# Side-chain recognition at a MucBP domain surface

A site built from strands and loops poses a mixed chemical problem. Its nonpolar side chains invite burial, its exposed backbone offers hydrogen bonds, and its charged groups must be paired or left in water. Here the site belonged to a MucBP domain-containing protein from *Lacticaseibacillus*, and its partner was a 74-residue minibinder. All structures and outcomes described are model predictions, and none was measured.

Target sequence: MAQVKLTIHYVDETGKSLGPENHLTNAVGQRFRLTAPTLIGYNFQKAVLPDGSEVGDPTVVGVMTKDEQQLIFIYSATASLTSQPTPATLVIKYVDEHQQDLRDVQVLHTKTGHQFELTAPFFPGYQYHHALLPGGMVMSDQTVSGRLIRAHNELIFSYRVHSQNHPNKI

Starting binder: SIQVPGFLDEEEGTITAQLPDGEIREFSVDQAKRIDYKNAVLYEIPFRDKDGRRHTLYLFYDGKTQVASLIDDN

Predicted structure:
């Protein structure tokens, strides 16, 4: 079957791009199921399907056709981006593979809209692996950043024990 | 690290994600390491792409929001 492309746009209510396009390539006739991703600072409003119809469900289904198709996810800015700051907390955890704390949890008292930039600290005998950011994104970068849009936020730095005699994954 | 299109189907027990090259991968939640948080779950799925390169897919779900993240293990 011929391969065809679906282009996925992420825009605000005025049509302004909120991030890079994404692409899905598959055979004509194949089904797709896509859920609008969470964009920090935005609420999903609606999707415009390739046939031009609009739906309020963030999960959309369709079928790849011979023509190049577009799917548009439309978002609006949340009140926390356009309103006065309100109290917020950021809880920072540092854990091993078994979710055991490597040091005491930190709690920062701040406000919504606060932008953070934090670097995973070094712990002897451990290798930094990844961070789970507020909002659910996972990053492997040692320095992570984001914006607090909720009243309660967690940032979790995760580490693995160094193993000098452990065989590499097979 | 990048955010990718992804979907958790709890009834089927599957996680679907689109890789940057356009390939769609489907995983069973049984293949994942499940990490439980207070009101959320994070699925961690190491895998190899079609070129043999190692990646880890994370899918976060808190009952409302799903976020898929792709990390190169190299």

Initially, the binder laid Tyr37, Leu42, Tyr58 and Phe60 over a patch formed by the target's His130, Leu132, Gly136, Val138 and Ile156. Binder Glu44 and Asp62 formed salt bridges with target Arg160 and Arg150, respectively. Each candidate was made from, and compared with, the best design so far, called the working design. All substitutions were in the binder.

## Arginine 54 to tyrosine, phenylalanine 60 to asparagine

With arginine 54 changed to tyrosine and phenylalanine 60 to asparagine, predicted binding went down. Arg54 had made no steady contact, whereas Phe60 had rested on the target's Leu132 and Gly136. A small polar amide is a poor replacement for a ring on such a surface, which may explain the loss. However, the candidate could not be placed reliably and the substitutions were not separated. Both were dropped.

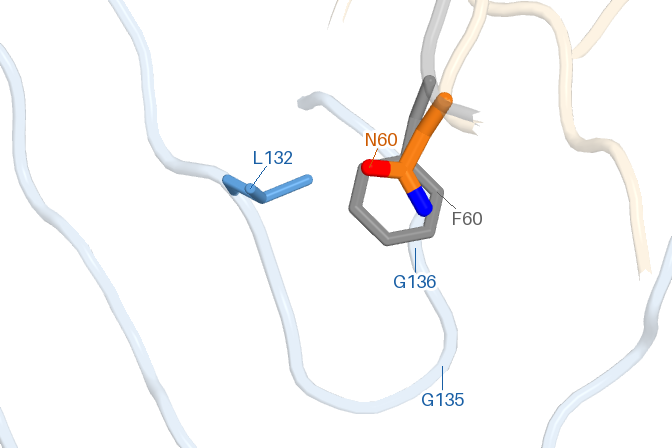
Phenylalanine 60 to asparagine near target Leu132, Gly135 and Gly136, with the old side chain gray, the new one orange and target residues blue. These views use one predicted model apiece and draw its polar contacts as dashes; the text follows the consensus of the predictions, so the two can differ.

## Leucine 42 to glutamate

The candidate changing leucine 42 to glutamate was predicted to underperform the working design. Leu42 had pressed against the target's Val138, and the candidate had no dependable pose. A carboxylate there would probably have had to shed water without gaining a polar partner. Leucine stayed.

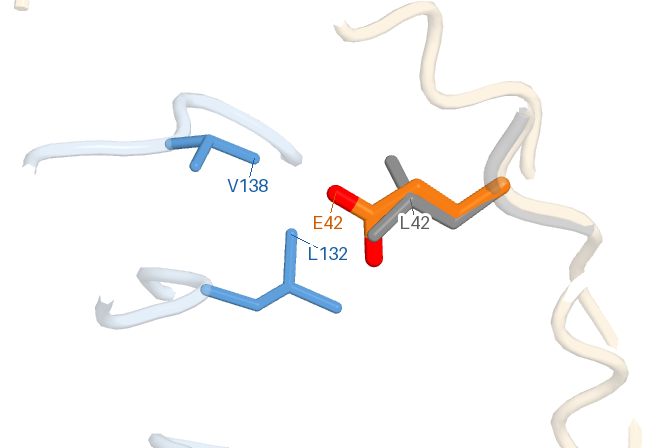
Leucine 42 to glutamate beside target Leu132 and Val138, with the candidate laid onto the earlier pose.

## Threonine 65 to alanine, aspartate 72 to asparagine

On changing threonine 65 to alanine and aspartate 72 to asparagine, modelled binding was essentially unaffected. Alanine gave up threonine's loop contact with target Thr38, and position 72 had no steady partner in either form. The pose shifted, and binder Asp62 lost its salt bridge to target Arg150. Neither lost contact appeared essential, but the pair was not adopted.

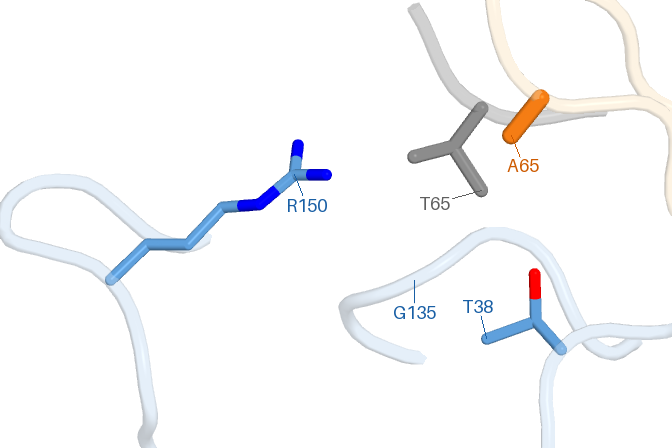
Threonine 65 to alanine, with target Thr38, Gly135 and Arg150.

## Phenylalanine 7 to glutamate, threonine 65 to alanine

The candidate combining phenylalanine 7 to glutamate with threonine 65 to alanine was predicted to bind far better. Neither new side chain held a steady target contact, and the Thr38 contact was again lost. The binder settled differently, bringing its Ile2 onto target Asn22 and its Pro5 onto target Thr35.

Ala65 had brought no gain in its earlier pairing, which hinted at a role for Glu7 on the second strand, but neither was tested alone. Any effect was probably indirect, through the pose. This became the working design.

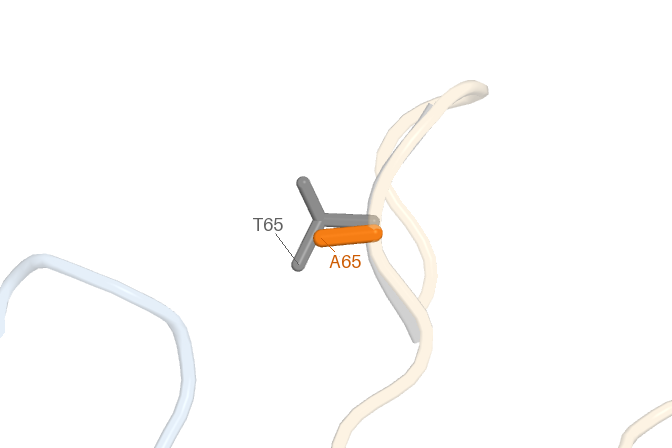
Threonine 65 to alanine, with the old binder laid onto the new pose and no target residue near enough to draw.

## Lysine 64 to glutamate

Predicted binding went up when lysine 64 was changed to glutamate. The lysine had had no steady partner, while the glutamate reached from its loop just to the edge of target Arg150. So light a contact suggested general electrostatic attraction, with a negative charge replacing a positive one near the arginine. Glu64 was carried forward.

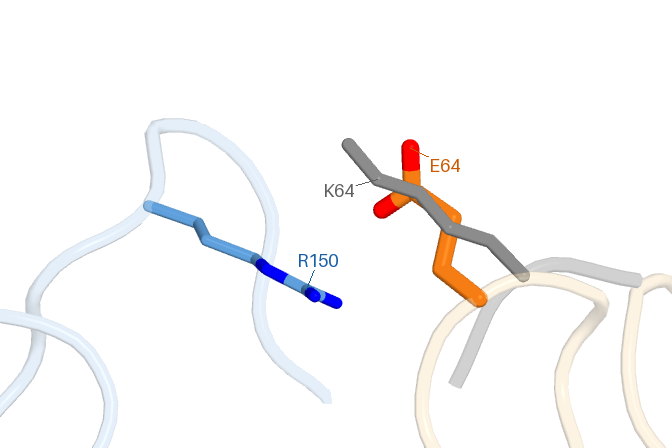
Lysine 64 to glutamate near target Arg150.

## Serine 1 to glutamate, tyrosine 37 to isoleucine

Assessed together, serine 1 to glutamate and tyrosine 37 to isoleucine fell far short of the working design in predicted binding. Ser1 had hydrogen-bonded to the backbone of target Val138. Glu1 instead bonded to and lay against target Ser140, close to the like charge of Asp141. Tyr37 had spanned the target's Leu132 and Ile156, but isoleucine reached only Ile156.

Binder Ile2 and Gln18 also lost their packing on target Asn22 and Arg33, respectively. Repulsion and reduced nonpolar coverage were both plausible causes, and both substitutions were discarded.

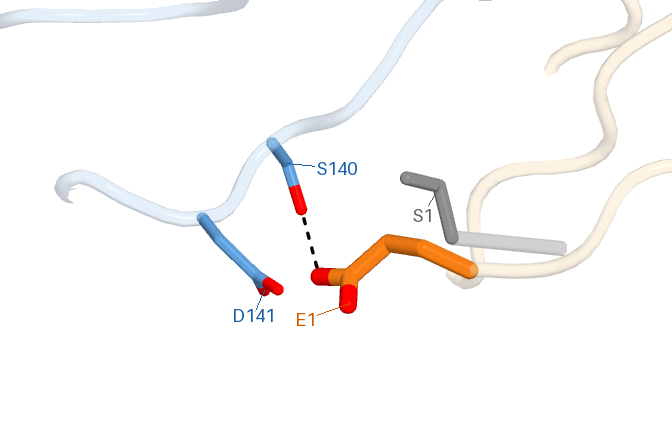
Serine 1 to glutamate near target Ser140 and Asp141, with the old binder laid onto the new pose.

## Aspartate 21 to asparagine, glutamate 64 to aspartate

As for aspartate 21 to asparagine with glutamate 64 to aspartate, computed binding was about unchanged. Asn21 lost the faint contacts with target Arg31, Phe32 and Arg33, and binder Ile2 left target Asn22. Asp64 still grazed target Arg150, consistent with charge mattering more than length there. The working design stood.

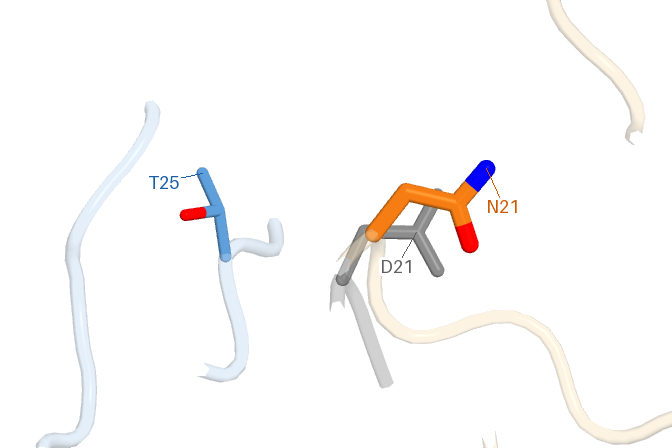
Aspartate 21 to asparagine near target Thr25, with the old binder laid onto the new pose.

## Isoleucine 35 to leucine

The isoleucine 35 to leucine candidate was expected to bind about as well as the working design. Both isomers leaned from the fifth strand onto target Gln99, which seemed indifferent to their branching. Binder Pro20 lost a backbone hydrogen bond to target Arg33 without evident cost. Isoleucine was retained.

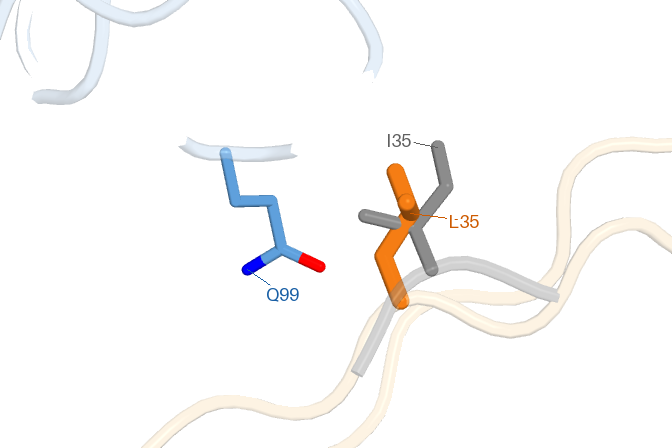
Isoleucine 35 to leucine beside target Gln99.

## Glutamate 44 to aspartate

With glutamate 44 changed to aspartate, predicted binding stayed put. The shorter acid only brushed target Arg160, where glutamate had formed a salt bridge. Meanwhile binder Lys33 gained a hydrogen bond to the backbone of target Glu97, and binder Pro20 left target Leu24. The bridge was perhaps worth little, or its loss was offset. Glu44 remained.

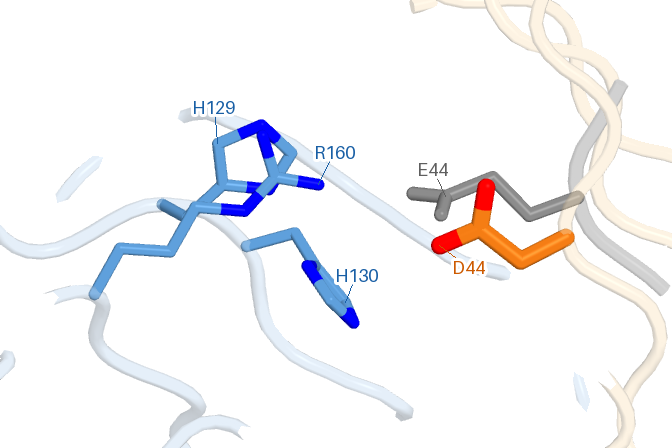
Glutamate 44 to aspartate, with target His129, His130 and Arg160.

## Proline 5 to threonine, leucine 19 to tyrosine

The candidate with proline 5 to threonine and leucine 19 to tyrosine was predicted to underperform by a wide margin. Pro5 had sat against target Thr35, and Leu19 had skimmed target Arg33; afterwards no trustworthy pose emerged. Removing proline may have loosened its loop, or tyrosine may have crowded the third strand. Neither was kept.

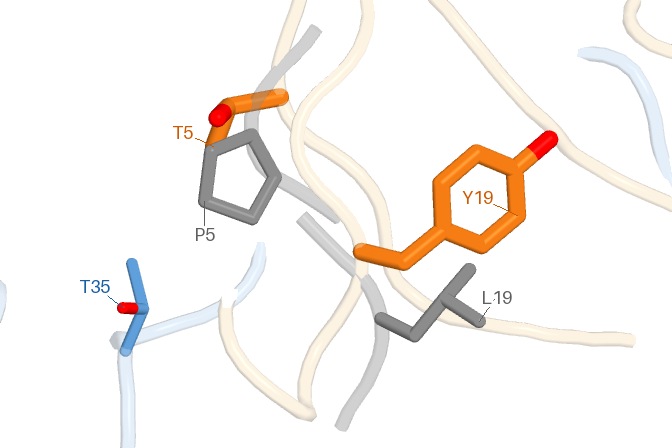
Proline 5 to threonine and leucine 19 to tyrosine, with target Thr35.

## Isoleucine 2 to tyrosine, glutamine 3 to leucine, proline 20 to glutamate

On changing isoleucine 2 to tyrosine, glutamine 3 to leucine and proline 20 to glutamate, modelled binding improved. Gln3 had packed only on target Pro37, whereas leucine also reached Leu39 and Met137, a nonpolar cluster suited to it. Tyr2 kept target Asn22 but gave up Ile8 and Leu34. Glu20 only grazed target Asn22, His23 and Leu24, losing proline's packing on Leu24 and Leu34 and its backbone bonds to Phe32 and Arg33.

In the shifted pose, binder Phe60 and Ala65 met target Ile40, and binder Gln18 traded packing on Arg33 for a hydrogen bond to its backbone. Wider nonpolar burial may have outweighed the losses, though no substitution was isolated. All three entered the working design.

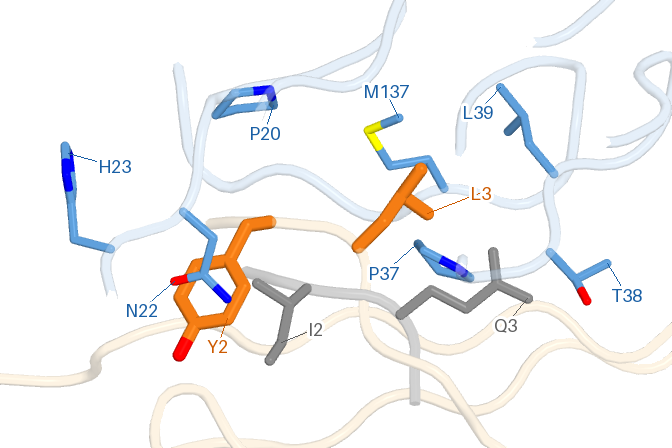
Glutamine 3 to leucine and isoleucine 2 to tyrosine, with target residues including Asn22, Pro37, Leu39 and Met137.

## Tyrosine 2 to glutamine, glutamate 7 to phenylalanine

The candidate pairing tyrosine 2 to glutamine with glutamate 7 to phenylalanine was predicted to bind far worse. Gln2 scarcely reached target Asn22, and position 7 again made no steady contact. As the pose moved, binder Leu42 slid from target Val138 to Leu132, Phe60 from target Ile40 to Gly135, and Val67 off target Thr38. Even a new salt bridge from binder Glu64 to target Arg150 did not compensate. Either substitution could have disturbed the fit, and both were dropped.

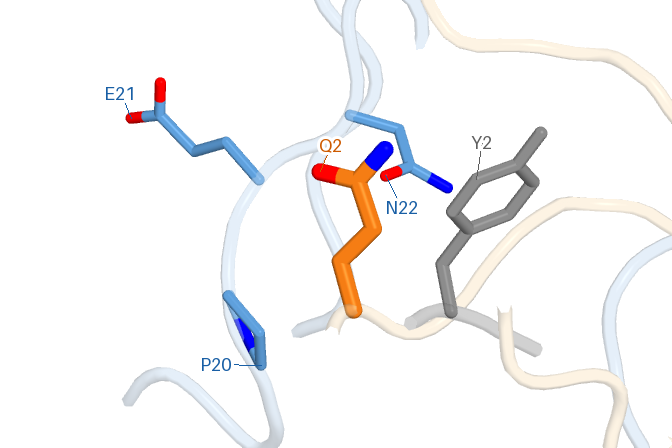
Tyrosine 2 to glutamine, with target Pro20, Glu21 and Asn22.

## Tyrosine 2 to leucine, lysine 33 to arginine, glutamate 44 to proline

Predicted binding went down sharply with tyrosine 2 to leucine, lysine 33 to arginine and glutamate 44 to proline. The original residues had, respectively, packed on target Asn22, brushed Glu97 and bridged to Arg160. The candidate's placement was uncertain. Since aspartate had been tolerated at 44, the lost bridge alone seemed an unlikely cause. Proline, lacking a backbone NH, may have disrupted the sixth strand, although its companions could have contributed. The working design was unchanged.

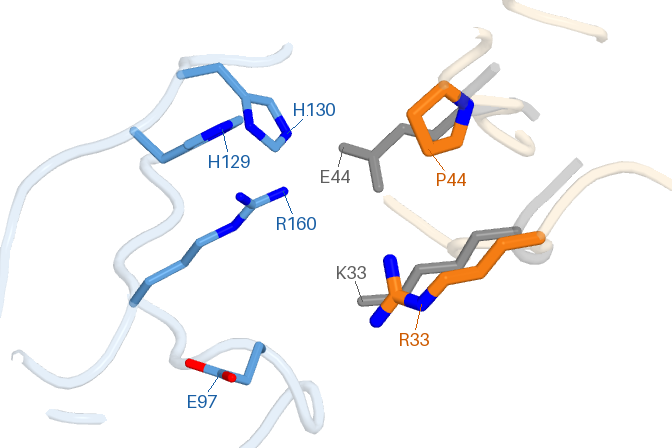
Glutamate 44 to proline and lysine 33 to arginine near target Glu97, His129, His130 and Arg160, with the candidate laid onto the earlier pose.

## Leucine 3 to glutamine, phenylalanine 60 to tyrosine

Assessed as a pair, leucine 3 to glutamine and phenylalanine 60 to tyrosine were predicted to underperform the working design. Gln3 kept target Pro37 and made a backbone hydrogen bond to Asn22, but released Leu39 and Met137. Tyr60 kept target Leu132 and Gly136 but lost Ile40, as did binder Val67. Both substitutions added polarity at nonpolar surfaces, a plausible cause of the decline. Neither was adopted.

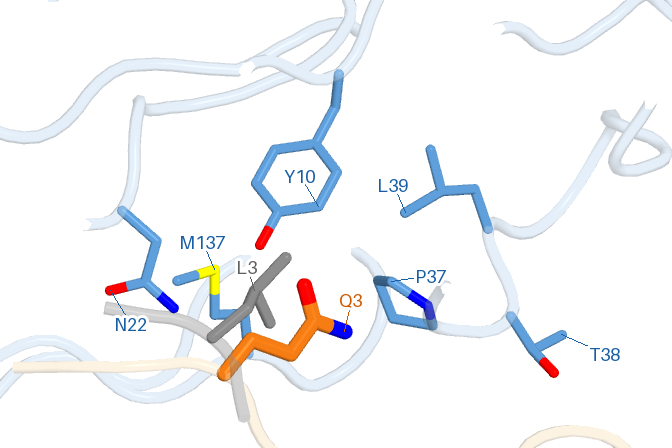
Leucine 3 to glutamine, with target residues including Asn22, Pro37, Leu39 and Met137.

## Isoleucine 35 to tyrosine

When isoleucine 35 was changed to tyrosine, computed binding improved. The ring preserved the packing on target Gln99 and added a hydrogen bond to target Arg160, while binder Asp36 gained a backbone hydrogen bond to Gln99. Leucine had changed little here, so tyrosine's reach and hydroxyl probably made the difference. It was carried forward.

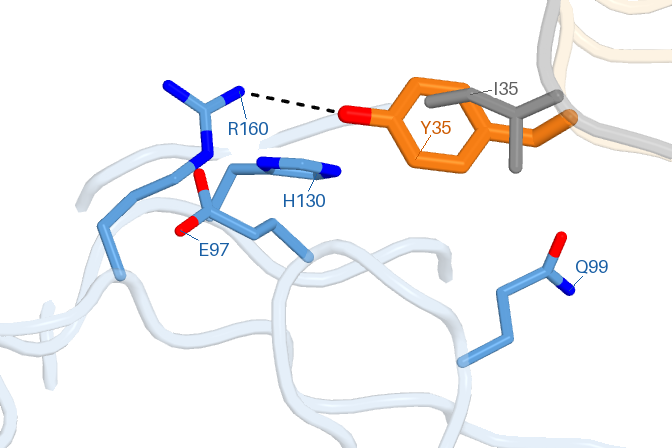
Isoleucine 35 to tyrosine, with target Glu97, Gln99, His130 and Arg160.

## The resulting design

The Tyr35 candidate was the best overall, with a confidently modelled interface and far better predicted binding than the start. It carried the new residues Tyr2, Leu3, Glu7, Glu20, Tyr35, Glu64 and Ala65.

Final binder: SYLVPGELDEEEGTITAQLEDGEIREFSVDQAKRYDYKNAVLYEIPFRDKDGRRHTLYLFYDGEAQVASLIDDN

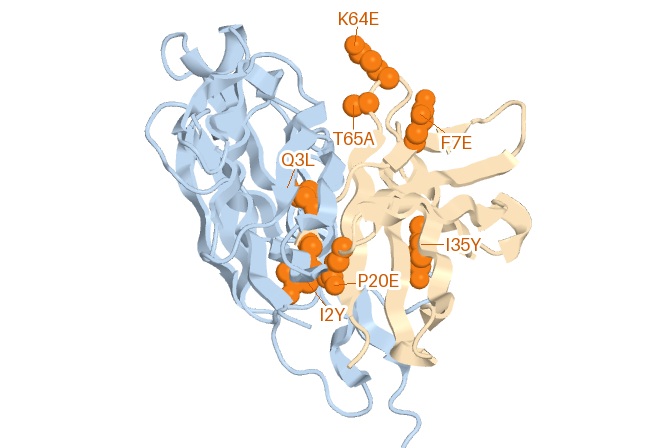
The final complex, with the target pale blue, the binder pale orange and the side chains that differ from the start as orange spheres.

## What the target asked of a binder

The predictions favored broad nonpolar coverage: binder Leu42 on target Val138, Phe60 on Ile40, Leu132 and Gly136, Tyr37 on Leu132 and Ile156, and Leu3 on Pro37, Leu39 and Met137. Binder Tyr2 and Pro5 extended the interface to target Asn22 and Thr35. Of these, only position 42 was tested alone. Binder Tyr58, Val67, Ser69 and Ile71 also lined the interface but were never varied.

At the polar margins, the models preferred a tyrosine at 35 that could both pack and hydrogen-bond, and an acid at 64, while accepting either acid at 44. Glu7 accompanied a large predicted gain that its own contacts did not explain.

The clearest thing to avoid was a charge at 42. With less certainty, the predictions also disfavored added polarity at 3 or 60, a smaller residue at 37, an acid at 1 near target Asp141, proline at 44, and replacement of Tyr2 or Pro5.